# A two-helix minibinder for an NYN domain-containing protein

The surface in question is a largely helical patch on an NYN domain-containing protein from Ignavibacteriota. It combines charged side chains of both signs with a few nonpolar ones and an adjoining loop. All structures and binding effects described here come from computation, and none has been measured.

Target sequence: MKHYLIDGNNLLHKMKDLKSVQKENPQESREKLAHRLDRFFLNKKVKATLHFDGFPQEAIKTLKVKILYSESKTADDEIRLQIDRTKNPKTLIIVSSDRRIYEYAKVNSAEYLKAEDFVQEMKKLNKKSEEEERIKSIDDEAIKKLFGVDE

Starting binder, 67 residues: SELEDYRRRHRYFLQGRAGWRQLIRENEQRDPEHAEFARETLRRNERRFARFQREERRFLRREGYIQ

Folding the sequences together gives this model.
Amino acid sequence: MKHYLIDGNNLLHKMKDLKSVQKENPQESREKLAHRLDRFFLNKKVKATLHFDGFPQEAIKTLKVKILYSESKTADDEIRLQIDRTKNPKTLIIVSSDRRIYEYAKVNSAEYLKAEDFVQEMKKLNKKSEEEERIKSIDDEAIKKLFGVDE
Amino acid sequence: SELEDYRRRHRYFLQGRAGWRQLIRENEQRDPEHAEFARETLRRNERRFARFQREERRFLRREGYIQ
Repeated sequence: MKHYLIDGNNLLHKMKDLKSVQKENPQESREKLAHRLDRFFLNKKVKATLHFDGFPQEAIKTLKVKILYSESKTADDEIRLQIDRTKNPKTLIIVSSDRRIYEYAKVNSAEYLKAEDFVQEMKKLNKKSEEEERIKSIDDEAIKKLFGVDE
Repeated sequence: SELEDYRRRHRYFLQGRAGWRQLIRENEQRDPEHAEFARETLRRNERRFARFQREERRFLRREGYIQ
């Protein structure tokens, strides 16, 4: 099973709308990122861990994504520790454009994905999901017409 | 198996050693600060490798692969 380790602060900087929110309301930017990732990963057969620098402010509720705060360490340190602890690092996918992080992943035979490329993957899935929901809504309406007259 | 796990971990340590040495060579002239980061990382990983090798020897002895 693949396990995504996501450098949350690095990823925030690559998402223009969240980057602008981060300056004024760091908690809101964390929440928005976490919820977008939760939606992206919810129906995937993978594990996902979102790493933030610093300390938690308010709890962020997620169904799929696990959130870890580095507190007195850095998110880099926590990601490196998880790479070191993994029995088979080929099951890891490290999401970051920070040179020190993706070089660590590469040298340790973990997969890596630059933050920019991951943002594009999220956009592709959102387009597919929206199309599927629109098609499903059309099908539901047609079914109601066939079977649910006066419903 | 447990033996396959030890072989895989051993291979990853050796690959890592080679990779950090290469990064040091690539950066020591052009980016000395990053080369120093790579050296520190290599030192830390060599200590991890030494601890792993002691664990590996204990396992191999326990299971009868070596004396």

On the target, Arg80, Ile83 and Asp84 lie in a helix, Thr86 and Lys87 in the loop, and Pro89 in a helical stretch just beyond. Arg99, Arg100, Glu103, Tyr104, Lys106, Val107 and Asn108, also helical, complete the patch. The starting binder cannot be placed reliably on the target. Each candidate is made from the best design so far and compared with it, and substitutions are always in the binder.

Candidate 1. Leu23, in the first helix, is changed to Phe, and Arg48, in the second, to Glu. Neither original residue has a known partner. With these substitutions, predicted affinity falls. One adds bulk and the other reverses a charge, but the binder's placement stays uncertain, so no contact explains the loss. The starting design is kept.

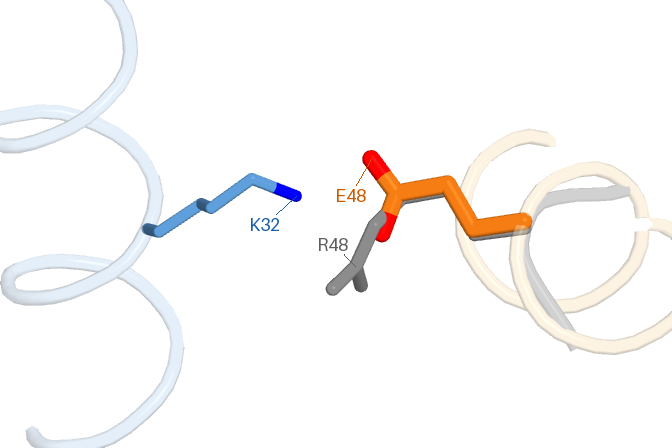
Arg48 to Glu near target Lys32, with the old binder laid onto the new pose; in close-ups the old side chain is gray, the new one orange and target residues blue. Throughout, dashed lines are the polar contacts of just the one model drawn; only those that persist from model to model count as bonds in the text.

Candidate 2. Asp5 to Glu in the first helix is paired with Arg44 to Lys in the second, both at positions without assignable contacts. The computed effect on affinity is detrimental. Both substitutions preserve charge while altering the shape of the side chain, and no reliable arrangement emerges to show which matters. Both are dropped.

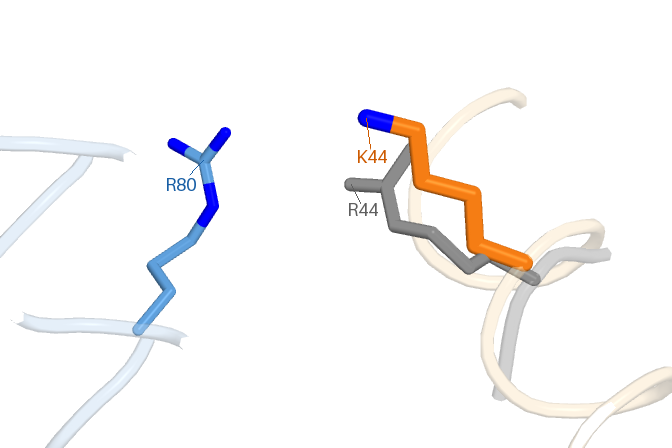
Arg44 to Lys, with target Arg80.

Candidate 3. Tyr12 becomes Asn and Asn27 becomes Asp, two first-helix residues whose partners are undefined. This variant is predicted to be the weaker binder. It gives up an aromatic ring and gains a negative charge, but its position on the target is too uncertain to reveal a cause. It is set aside.

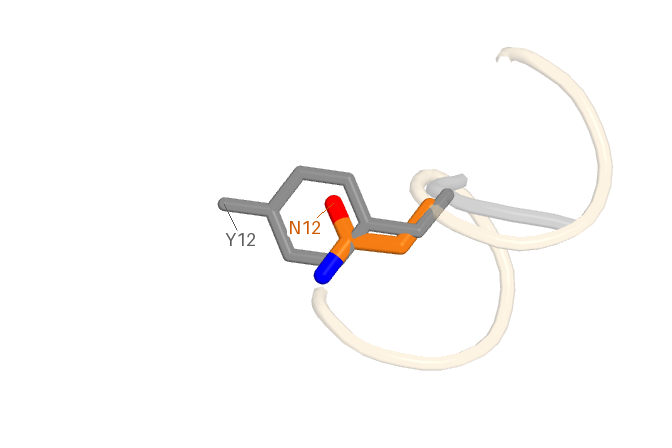
Tyr12 to Asn, with the old binder laid onto the new pose and no target residue close enough to draw.

Candidate 4. Tyr12, still without defined contacts, is changed to Gln alone. The model rates binding as about the same. The complex remains unresolved with either the ring or the amide, so the comparison says little about what this position needs. The starting design stays.

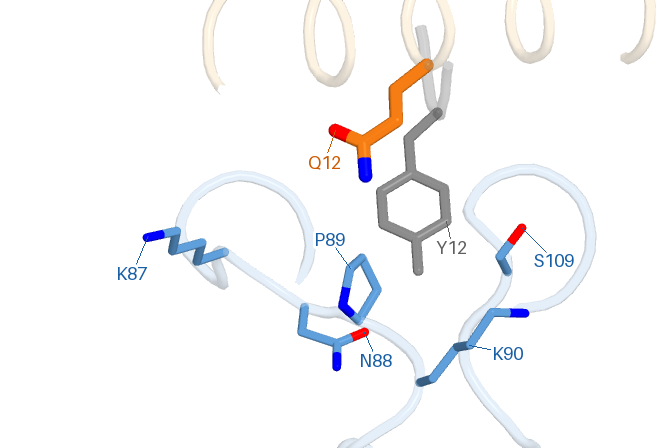
Tyr12 to Gln, with target Lys87, Asn88, Pro89, Lys90 and Ser109.

Candidate 5. Arg8 to Leu and Asn27 to Gln both alter the first helix, where no contacts can yet be assigned. The pair renders the binder less sticky toward the target in the prediction. A positive charge is removed and an amide lengthened, with no dependable structure to separate their effects. Neither is retained.

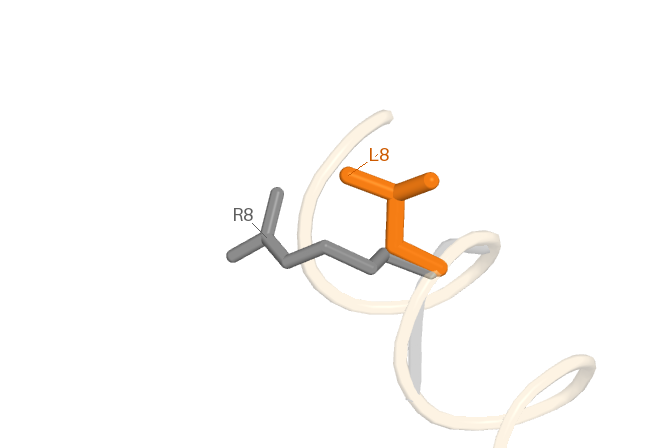
Arg8 to Leu, with the old binder laid onto the new pose and no target residue within drawing range.

Candidate 6. Phe37, a second-helix residue with no established partner, is changed to Ala. Modelled affinity declines. The ring may help to bury surface or support the binder's fold, although the placement is again too doubtful to tell. Phe37 is kept.

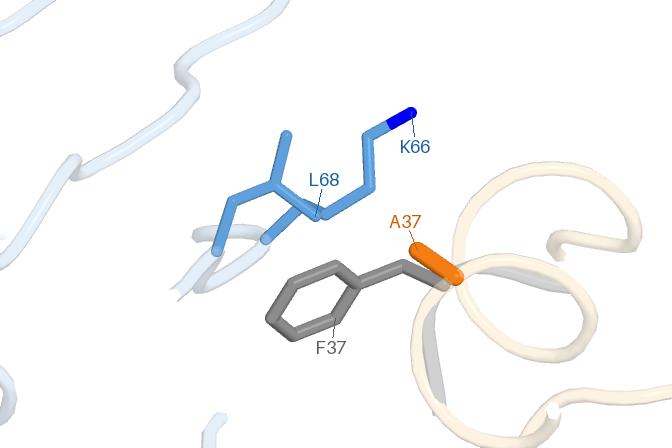
Phe37 to Ala, with the old binder laid onto the new pose and target Lys66 and Leu68 drawn.

Candidate 7. Thr41, in the second helix and likewise without known contacts, is changed to Glu. The expected effect on affinity is strongly beneficial. The binder now takes up a well-defined position, in which Glu41 forms a salt bridge with target Arg80 and rests against Tyr104. Glutamate reaches farther than threonine and complements the arginine's charge, which probably anchors the helix. It also generally suits a helix better than a β-branched residue does. This becomes the best design so far.

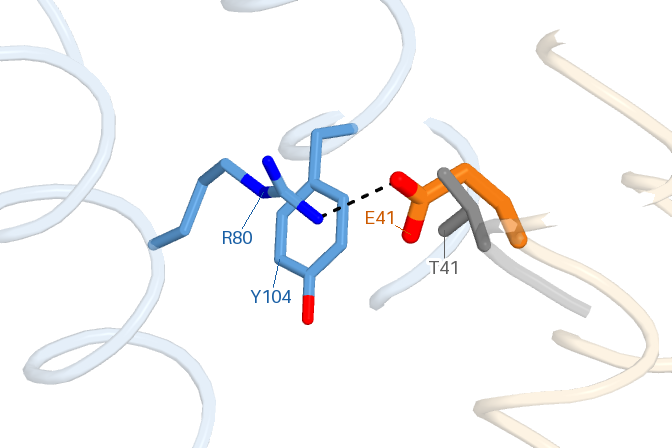
Thr41 to Glu, with target Arg80 and Tyr104.

Candidate 8. Trp20 to Met in the first helix accompanies Arg44 to His in the second. Trp20 lies against target Tyr104 and Val107. Arg44 makes a salt bridge with Asp84 and a hydrogen bond to Tyr104, though it sits near the like charge of Arg80. The variant is predicted to be a far weaker binder, and it can no longer be placed reliably. Methionine lacks the broad face of the indole, and histidine is shorter than arginine and mostly uncharged. Either loss could be responsible, and both substitutions are discarded.

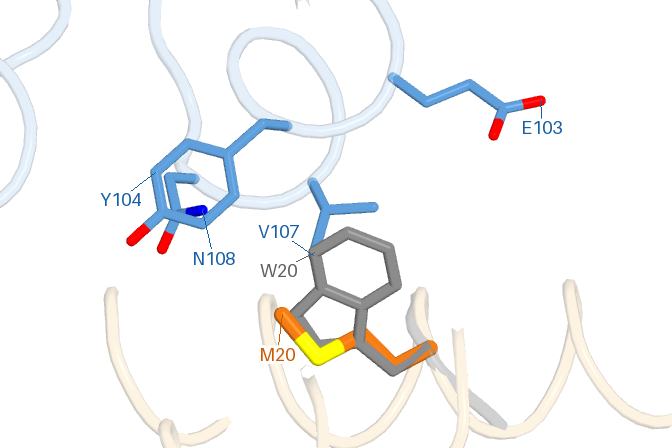
Trp20 to Met, with the variant laid onto the earlier design's pose and target Glu103, Tyr104, Val107 and Asn108 drawn.

Candidate 9. Glu33, in the second helix, has no persistent contact with the target and is changed to Gln. The model leaves the strength of the interface essentially intact. Gln33 finds no partner either, while elsewhere binder Arg8 loses its contact with target Asn88. Neither that contact nor the charge at position 33 seems to count for much. Glu33 stays.

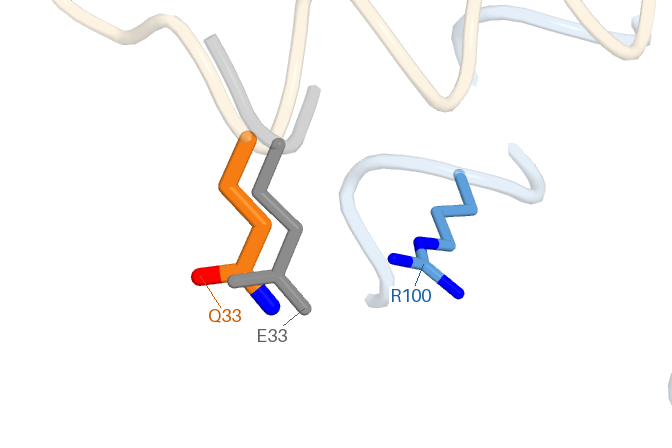
Glu33 to Gln, with target Arg100.

Candidate 10. Tyr12 to Arg and Gly16 to Val fall a turn apart on the first helix. Tyr12 hydrogen-bonds to target Asn88 and lies against Pro89, Lys90 and Ser109, while Gly16 only grazes Val107. Together the substitutions make the binder stickier in the prediction. Arg12 keeps the contact with Pro89 and hydrogen-bonds to Asn108 and to the backbone of Ile83 and Thr86. Val16 fits against Val107 and Asn108, and binder Arg8 leaves Asn88. Arginine can donate several hydrogen bonds at once, which suits backbone carbonyls at the end of a helix, and valine supplies nonpolar surface that glycine lacks. Either may contribute, and both are carried forward.

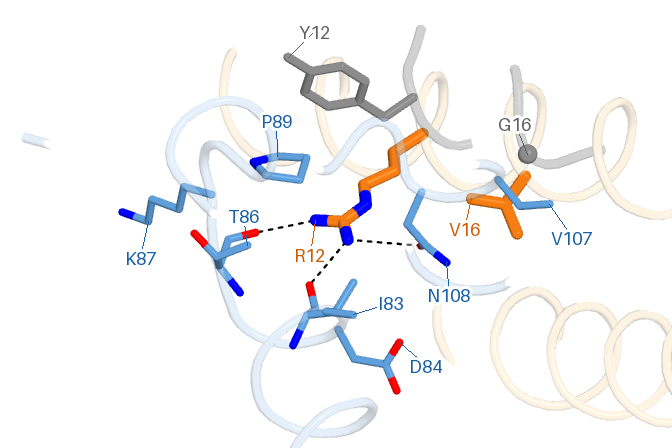
Tyr12 to Arg and Gly16 to Val, with target Ile83, Asp84, Thr86, Lys87, Pro89, Val107 and Asn108.

Candidate 11. Val16, which sits against target Val107 and Asn108, is changed to Ala. Predicted affinity holds about steady. Ala16 only brushes those residues, and binder Arg12 loses its hydrogen bond to Asn108, so neither interaction appears essential. The earlier gain may therefore owe more to Arg12, or simply to replacing a flexible glycine within a helix. Val16 is retained.

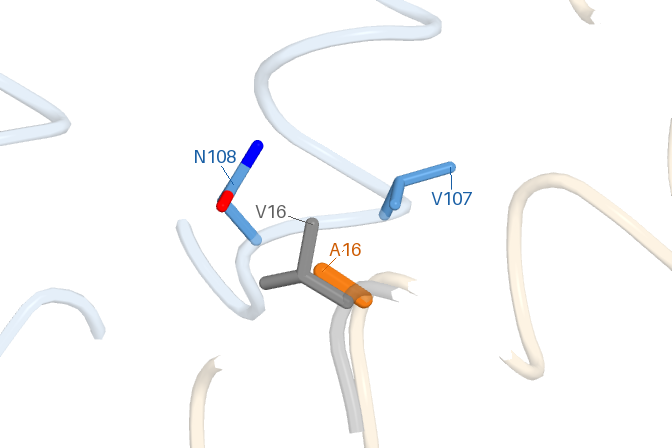
Val16 to Ala, with target Val107 and Asn108.

Candidate 12. Arg12 to Gln is combined with Glu41 to Ile. Arg12 engages target Ile83, Thr86, Pro89 and Asn108, while Glu41 pairs with Arg80 and touches Tyr104. The computed effect on affinity is severely detrimental, and the binder loses its defined position. Glutamine is a shorter, neutral hydrogen-bond donor, and isoleucine cannot form a salt bridge. Both helices probably lose an anchor, but their shares of the damage cannot be separated. The candidate is dropped.

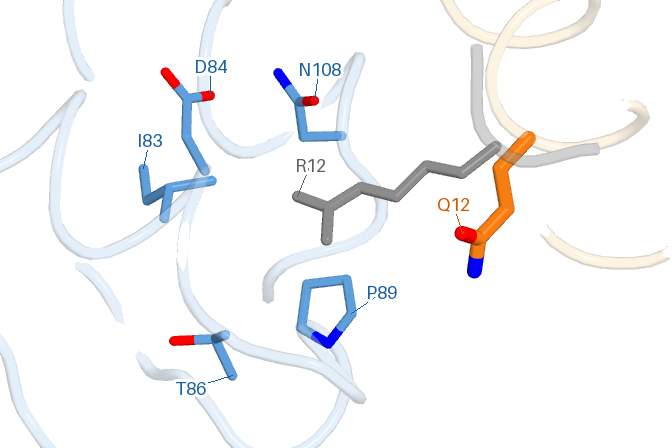
Arg12 to Gln, with target Ile83, Asp84, Thr86, Pro89 and Asn108.

Candidate 13. Arg48 becomes Asn and Ile66 becomes Ala. Arg48 lies against target Asp84 and forms a salt bridge with it, whereas Ile66, in the binder's tail, has no lasting contact. The variant is predicted to be neither appreciably stronger nor weaker. Neither new residue holds on to the target, so the salt bridge looks dispensable here, perhaps because binder Arg44 also pairs with Asp84. The best design so far is unchanged.

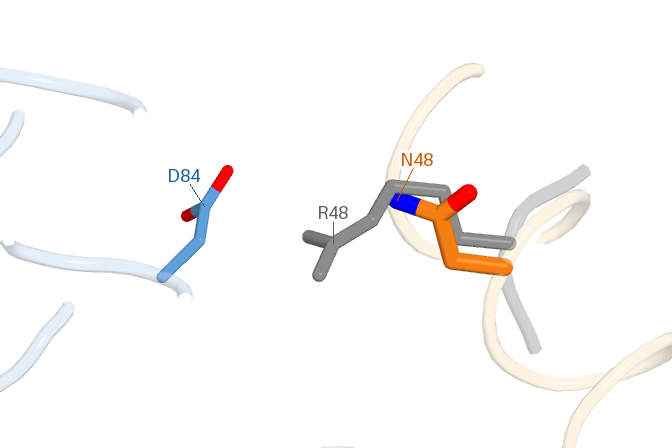
Arg48 to Asn, with target Asp84.

Candidate 14. Arg12 is changed to Leu and Arg44 to Tyr. The first arginine bonds to the target backbone and Asn108 beside Pro89, and the second bonds to Asp84 and Tyr104. The model indicates a greatly weakened interface. Leu12 makes no sustained contact, and Tyr44 offers only a hydrogen bond to Asp84. Leucine's side chain cannot donate to backbone carbonyls, and neutral tyrosine cannot replace an ion pair, so both are plausible causes. The arginines are kept.

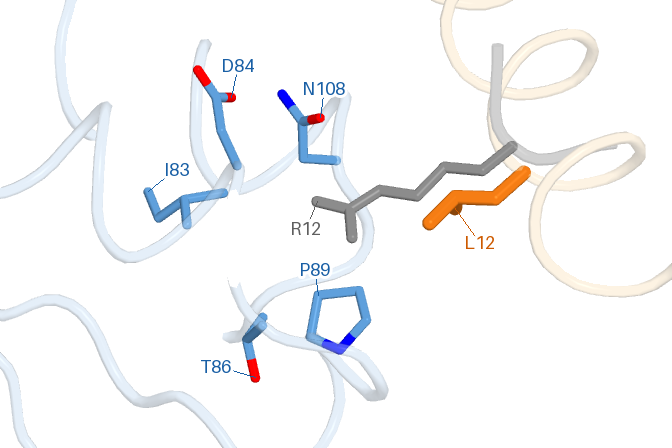
Arg12 to Leu, with target Ile83, Asp84, Thr86, Pro89 and Asn108.

Candidate 15. Ala18, a first-helix residue that does not engage the target, is changed to Arg. The binder is expected to be about as sticky as before. Arg18 also finds no partner and probably faces solvent, where an extra charge has little to offer. Ala18 remains.

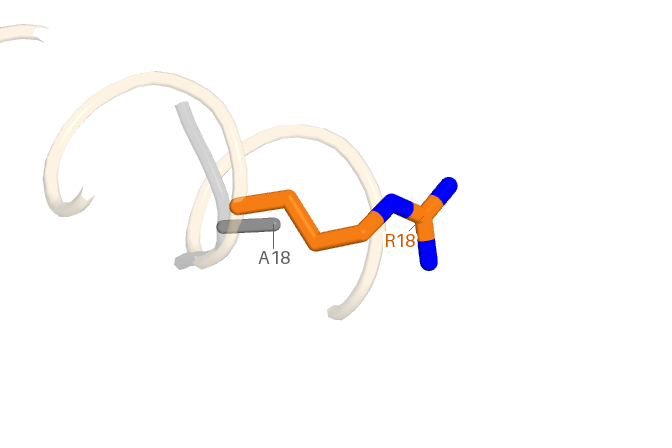
Ala18 to Arg, with no target residue near enough to draw.

Candidate 16. His10 to Arg in the first helix is paired with Ala38 to Leu in the second. Neither original residue has a regular contact with the target. With these substitutions, predicted affinity rises. Arg10 remains without a partner, and Leu38 just reaches target Glu103. Elsewhere, binder Arg48 gains a hydrogen bond to Tyr104 and Glu41 loses its contact with that ring. These small shifts do not clearly explain the gain, which might reflect better support of the binder's helices. Both substitutions are carried forward.

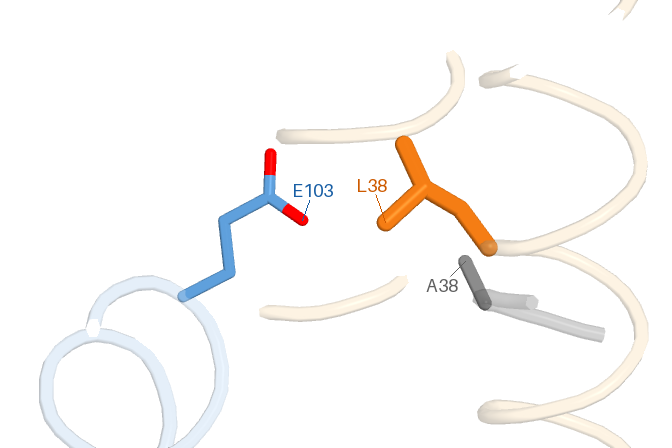
Ala38 to Leu, with target Glu103.

The best design overall is candidate 16, which carries His10 to Arg, Tyr12 to Arg, Gly16 to Val, Ala38 to Leu and Thr41 to Glu. It is predicted to bind far better than the starting design, and its interface is modelled with confidence.

Final sequence: SELEDYRRRRRRFLQVRAGWRQLIRENEQRDPEHAEFLREELRRNERRFARFQREERRFLRREGYIQ

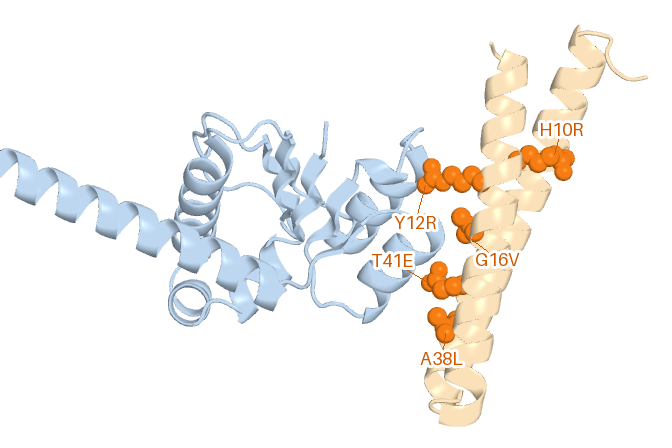
The whole final complex, with the target pale blue, the binder pale orange and side chains that differ from the start as orange spheres.

Against this target, the predictions favor polar anchors on both binder helices, flanking a nonpolar center. The best-supported choice is an acidic side chain at binder position 41 that reaches target Arg80. Position 12 appears to call for a long hydrogen-bond donor such as arginine, directed at the backbone of Ile83 and Thr86. In the center, binder Trp20 covers target Glu103, Tyr104 and Val107, with Leu23 and Val16 alongside, and alanine serves about as well at position 16. Binder Phe37 rests on target Arg100, and its reduction to alanine is disfavored in the starting design.

Polar contacts complete the rim, though their individual worth is not established. Binder Asn27, Asp31 and His34 engage target Arg99, and His34 also bonds to Glu103. Binder Arg48 meets Asp84 and Tyr104, while Arg8 and Arg44 lie near the like charges of target Lys87 and Arg80, respectively. Even so, every candidate that replaces Arg44 fares worse, always in company with another substitution.

The predictions argue most strongly against giving up Arg12 together with Glu41 or Arg44, or Trp20 together with Arg44. They offer little reward for changing the charge at positions 18 and 33, where the side chains find no partner on the target.